Minibinder design against a Clp protease subunit

The target is the proteolytic subunit of the ATP-dependent Clp protease from Pseudonocardiaceae.

Target sequence: MAASYSDPLFGRMFEGRIVVLGGEVDDTVAGAIVSQLVLLDRASPTEDIRLYITSPGGSLSAGFAIHDAMNQVSADVSTWAVGFVGSVAQFLLCAGAPGKRYALPTARIAMRQPRPTLPATDVAAHSDLYEGWQRELVELTARRTGRDPATVARDLRDGRTMSAMEAKEYGIVDHVVAATRSAPQNN

The binder is a helical protein of 90 residues that starts as: SKRRSKKIRRALIEVLRELLEFSSLYSPILIIQFLKLVVVYVKYLDFTDEELDELKELMKDYMKKTPPNSKEAKAFREAIEEAEKRRRRR

Predicted starting complex, target first:
Amino acid sequence: MAASYSDPLFGRMFEGRIVVLGGEVDDTVAGAIVSQLVLLDRASPTEDIRLYITSPGGSLSAGFAIHDAMNQVSADVSTWAVGFVGSVAQFLLCAGAPGKRYALPTARIAMRQPRPTLPATDVAAHSDLYEGWQRELVELTARRTGRDPATVARDLRDGRTMSAMEAKEYGIVDHVVAATRSAPQNN
Amino acid sequence: SKRRSKKIRRALIEVLRELLEFSSLYSPILIIQFLKLVVVYVKYLDFTDEELDELKELMKDYMKKTPPNSKEAKAFREAIEEAEKRRRRR
Repeated sequence: MAASYSDPLFGRMFEGRIVVLGGEVDDTVAGAIVSQLVLLDRASPTEDIRLYITSPGGSLSAGFAIHDAMNQVSADVSTWAVGFVGSVAQFLLCAGAPGKRYALPTARIAMRQPRPTLPATDVAAHSDLYEGWQRELVELTARRTGRDPATVARDLRDGRTMSAMEAKEYGIVDHVVAATRSAPQNN
Repeated sequence: SKRRSKKIRRALIEVLRELLEFSSLYSPILIIQFLKLVVVYVKYLDFTDEELDELKELMKDYMKKTPPNSKEAKAFREAIEEAEKRRRRR
């Protein structure tokens, strides 16, 4: 959601139930993404919503707000990795509806520990809360990928970066989008 | 299509009503971002006069309860007025 609602393509993409998470994830972006998910779900609660993700990550708390909205809506939210997807954005990628997590062929997916963008004093004041979210991130990622939590924690700490196919093998996505397909045809 | 557009317009009004009637339960950032979404859709979709009246009443009631950000209230009012002008030209 780096682009504002005034982006000239917004109306056409939104009518197609496409939501774009672009750029750094913060509270403003999370509010915009949650608003779009809730509206699309209310309008058509049984039709899939497509969440395209091209984001290096950002705020852990903002990411969990998006994650919770993805799980609360009735519609399945499919996730689609485009370009670079890192940190909390990689977490959101793997949190898409089961069997509906995609990566475009040249996407790069990076497992990185989310870092607070807050002043050091805010981090210190919220250290227990942040540790709780960090622990939940590891647990949810482990469940969504089928990897054990210790492996996920290590890969996040080490900054493991993957191609689209490696991300599929890891369990972050279910499919790598085929390079050539006839007119819009989904599986 | 007209059917899909109507569903979006009705959903937008219903979600806005929930957010504004229970505004103390929601973050100000969420409310602001949804109001911006309303402004976009009032410009993009062809709301009926009745739907525009509903939107105006929701904002009026909200303004009585809370000192709102005047920028968002102004943008909302201007979008509704412009949509009303478009309907009169048709």

The site is mostly helical. The target stretch from D27 to A43 offers small and hydrophobic side chains, including V38 and L39, beside the charged R42. Nearby are the target's aromatic Y5, F10 and F14 and its charged E15, R17 and E47. The effect of each sequence change, like every structure here, is inferred from computation rather than measured.

The first mutant combines R4H, K7I, A11I and K36M, and is predicted to weaken binding greatly. In the starting design, helix 1 of the binder pairs R4 with target E47 and sets A11 against target R42 and A43, while K7 only grazes the surface. K36, on helix 2, rests on target Y5. The mutant cannot be placed reliably, so a lost salt bridge and crowding at position 11 are only possible causes.

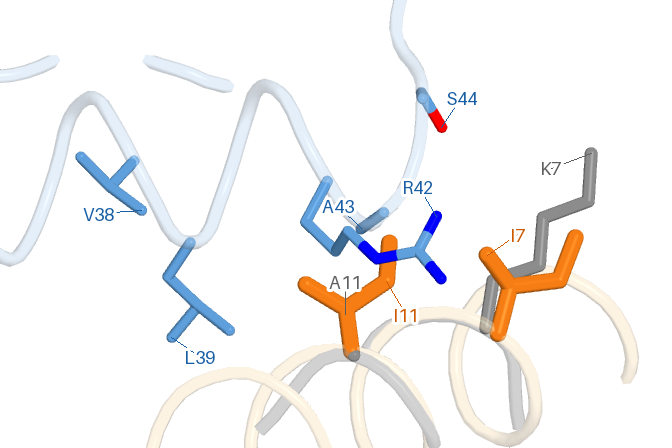
A11I and K7I, laid onto the earlier design's pose near target R42, A43 and S44, with old side chains in gray, new ones in orange and target residues in blue. The close-ups each come from a single predicted structure, whose polar contacts are dashed; the description keeps to bonds found in a majority of the models.

S1H, I8F, A11E and V40M together come out far behind the starting design in the prediction. Binder S1 has no steady contact beforehand, I8 brushes target L39 and A43, and V40 lies on target Y5 and F10. All four replacements add bulk, which may hinder a close fit, but there is no dependable structure to show it.

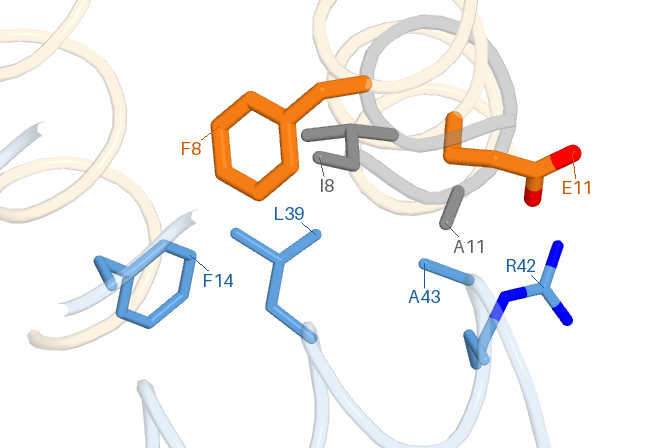
A11E and I8F with target F14, L39, R42 and A43.

On its own, L37M is predicted to diminish binding sharply. This helix 2 leucine nestles among target Y5, F10, S35, Q36 and L39, and with methionine the binder has no clear placement. Both side chains are hydrophobic, which suggests that the spot depends on leucine's particular shape.

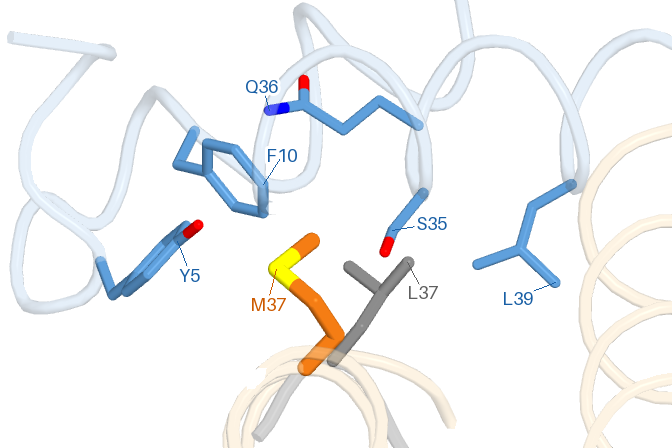
L37M among target Y5, F10, S35, Q36 and L39.

K7V, in helix 1, also falls far behind in the prediction. The lysine skims target A43 and S44, whereas valine settles against A43. That local change does not explain the result, though the loss of a distant hydrogen bond between binder Y44 and target E15 may contribute.

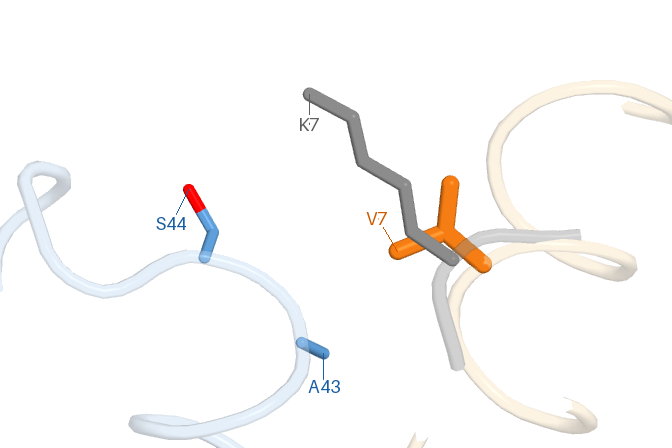
K7V beside target A43 and S44.

With R4H, I8Y, A11V and E14Q, predicted binding is much weaker. The replacements remove the charges behind helix 1's salt bridges, from binder R4 to target E47 and from binder E14 to target R42, and enlarge positions 8 and 11. Either could matter, but the mutant's contacts are too uncertain to read.

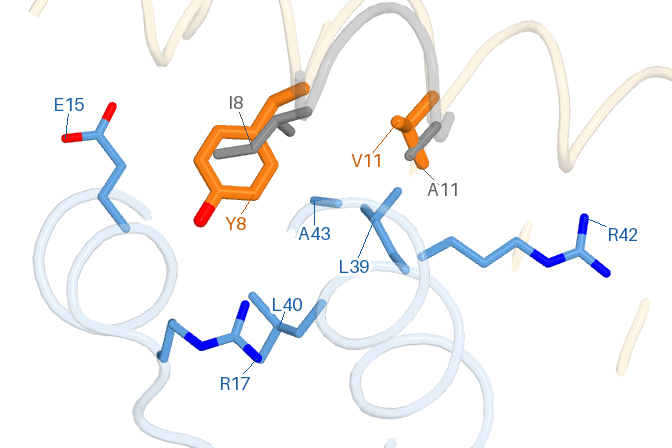
A11V and I8Y with target L39, L40, R42 and A43.

The mutant carrying I8M, A11K, F34V and L37K is predicted to diminish binding heavily. Binder F34 originally covers target S35 and L39, next to binder L37. Valine has less reach, and the lysines would put positive charge near target R42 and into a largely hydrophobic patch. No trustworthy complex emerges, and no replacement can be singled out.

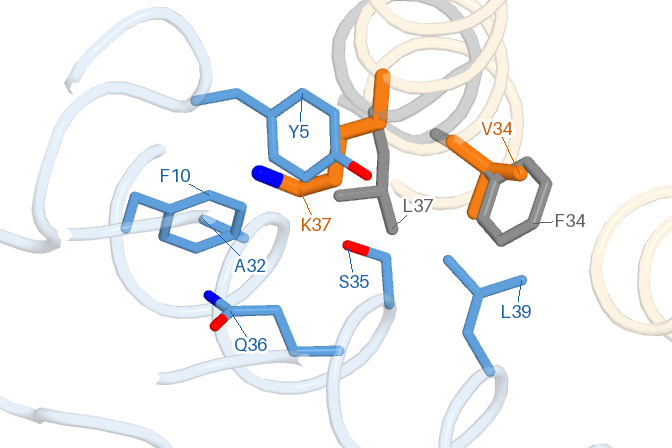
L37K and F34V with target Y5, F10, S35, Q36 and L39.

L12S, E14I, L30F and Q33N leave the design far behind in the prediction. Before the change, binder L12 meets target L39, L30 meets target V34, and Q33 lies over target G31 and A32. The new arrangement is unresolved. Shortening positions 12 and 33 plausibly costs packing, and isoleucine cannot keep the salt bridge to target R42.

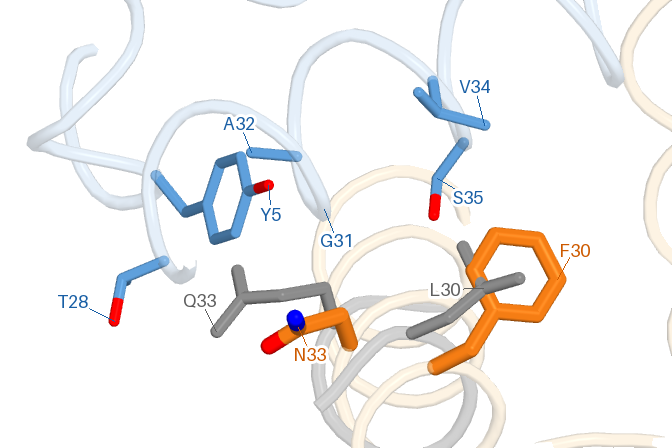
Q33N and L30F near target G31, A32, V34 and S35.

Combining R4Y, A11V, K36I and L37T is predicted to weaken binding severely. Tyrosine lacks the charge that pairs with target E47, and threonine is smaller and more polar than the leucine facing target F10 and L39. With no reliable fit for the mutant, these remain guesses at the cause.

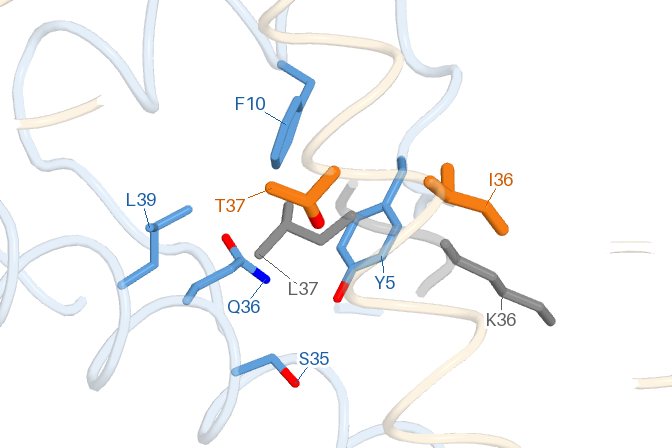
L37T and K36I, laid onto the earlier design's pose near target Y5, F10, Q36 and L39.

L37V alone comes out far behind in the prediction, so the starting design remains the best design so far. Valine is hydrophobic but shorter, and the binder again finds no convincing position. Taken with L37M, this suggests that both length and branching matter for fitting against target S35, Q36 and their neighbours.

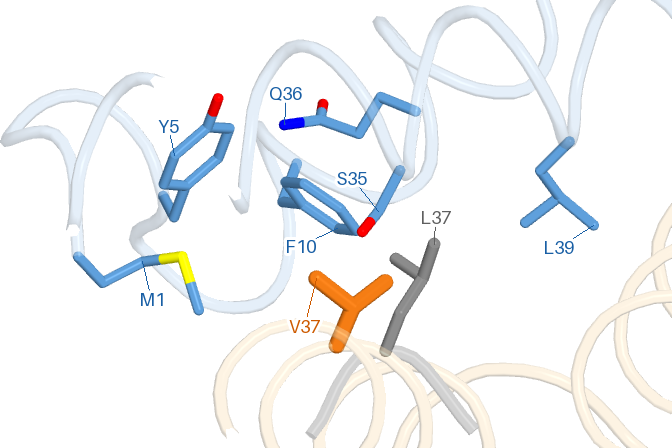
L37V among target Y5, F10, S35, Q36 and L39.

Together, S5E, I8M, K60R and N69S are predicted to strengthen binding, and all four are carried forward. Where binder I8 only brushes target L39 and A43, the longer, flexible M8 packs against both. Binder position 5, previously without steady contact, now brings a negative charge near target E15, which is unlikely to help. Positions 60, in helix 3, and 69, in a loop, make no lasting contact. M8 is the likeliest contributor, though this mutant does not isolate it.

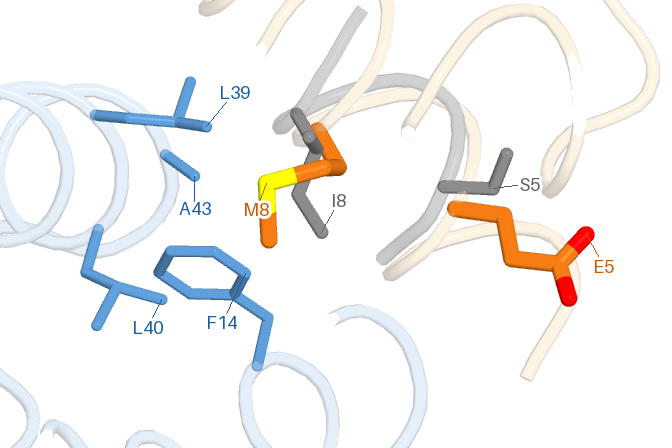
I8M and S5E with target F14, L39, L40 and A43.

Made on that new design, F34R, V40S, Y41F and Y44L are predicted to diminish binding greatly. On helix 2, R34 keeps the contact with target S35 but loses target L39. L44 hardly reaches target G11 and gives up the tyrosine's hydrogen bond to target E15. Binder S40 and F41 gain contacts with target Y5 and F10 respectively, and binder E18 forms a salt bridge with target R42, but the losses apparently outweigh these gains.

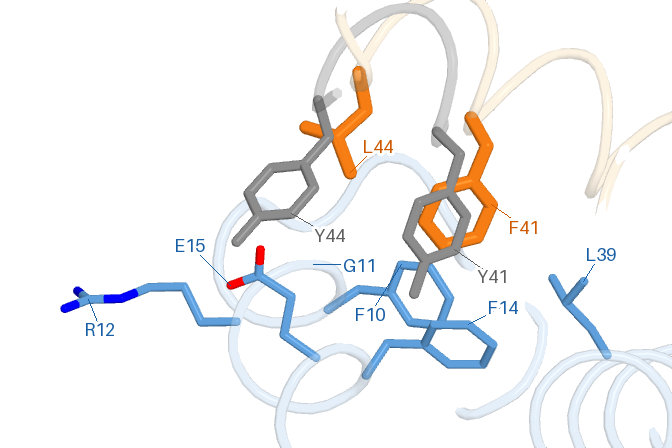
Y41F and Y44L with target F10, G11, F14, E15 and L39.

M8T puts the mutant far behind the best design so far in the prediction. Threonine makes only glancing contact with target L39 and A43, where methionine packs. Like the original isoleucine, it branches close to the backbone, supporting the idea that this position needs a longer nonpolar reach.

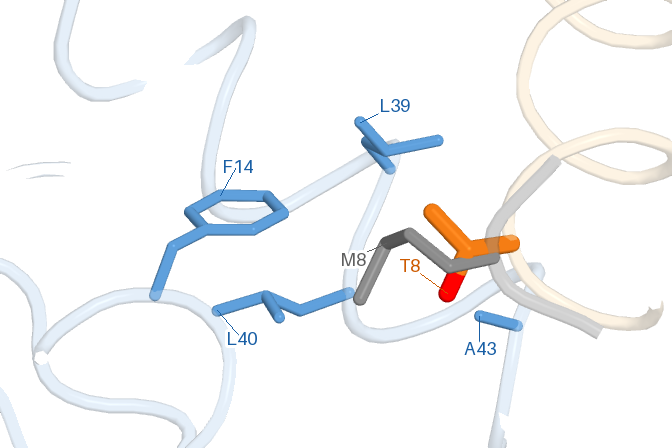
M8T beside target F14, L39, L40 and A43.

Y44H, at the end of helix 2, is predicted to boost binding and is kept. Tyrosine lies on target G11 and E15 and hydrogen bonds to the latter, while the smaller histidine ring sits against target D7 and F10. Target F14 gains a contact with binder R4 and loses one with binder Y41, and binder E5 is no longer close to target E15. The benefit may come from the new packing, reduced repulsion or both. The hydrogen bond is evidently dispensable here.

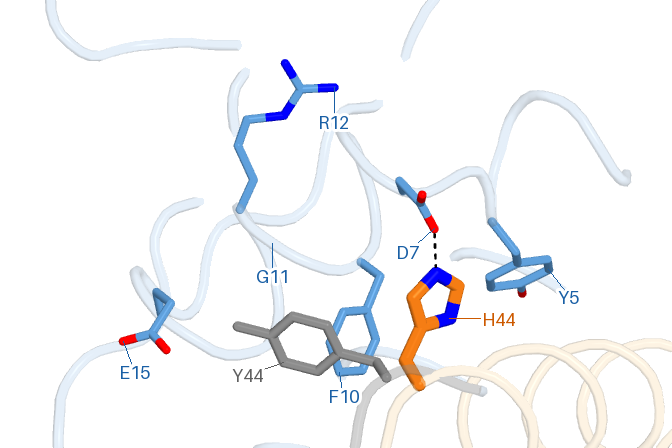
Y44H with target D7, F10, G11 and E15.

F34Y leaves predicted binding about unchanged and is not carried forward. Either ring packs against target S35, and the backbone hydrogen bond to that residue persists. The more polar tyrosine loses contact with target L39 while binder L30 picks up target G31, perhaps an even trade.

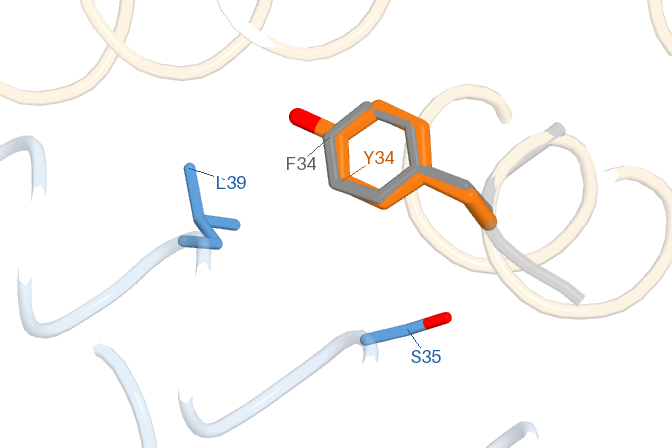
F34Y beside target S35 and L39.

The mutant with E5Q, R77K, A83V and R86K comes out ahead in the prediction, and all four replacements stay. Binder Q5 rests on target F14 as the glutamate does, but without a negative charge. Target E15 now gains a backbone hydrogen bond with binder S1 and packing from binder R4, although R4 also comes near the like-charged target R17. Neutralising position 5 may help this end of the binder settle beside target E15. The other three positions, in helix 4, have no steady target contact, but an indirect contribution cannot be excluded.

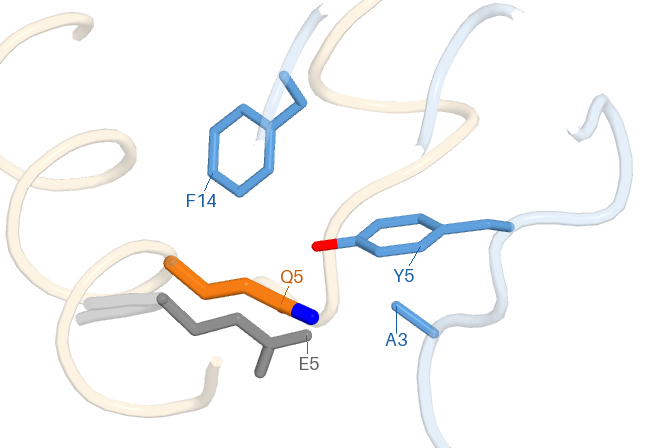
E5Q with target A3, Y5 and F14.

That mutant is the best design overall and is predicted to bind far more strongly than the start. It carries S5Q, I8M, Y44H, K60R, N69S, R77K, A83V and R86K.

Final sequence: SKRRQKKMRRALIEVLRELLEFSSLYSPILIIQFLKLVVVYVKHLDFTDEELDELKELMRDYMKKTPPSSKEAKAFKEAIEEVEKKRRRR

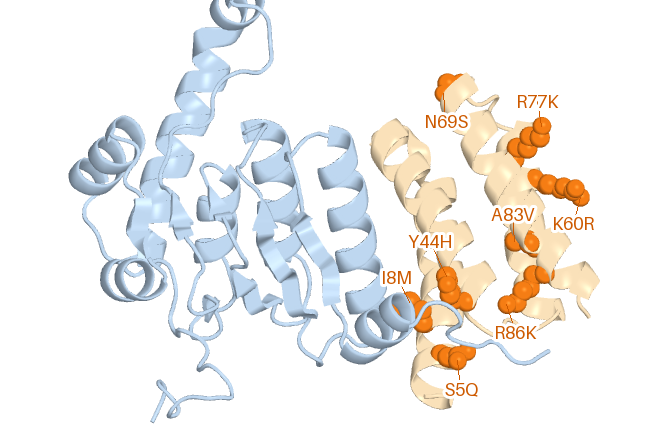
The whole final complex, with the target in pale blue, the binder in pale orange and side chains that differ from the start as orange spheres.

The predictions favor a binder whose first two helices lay hydrophobic side chains around target L39 and over target F10 and F14. The clearest preferences are a long, flexible methionine at binder position 8, leucine at 37 and histidine over tyrosine at 44. Either phenylalanine or tyrosine serves at 34. Binder L12, V15, L30, V40 and Y41 extend the packing, while salt bridges join binder R4 to target E15 and E47, and binder E14 and E18 to target R42. A small residue at binder position 11 and a neutral one at 5 also appear favored, though both were changed only in combinations. The predictions argue against methionine or valine at 37, threonine at 8 and valine in place of K7, and, less certainly, against removing the charges at 4 and 14.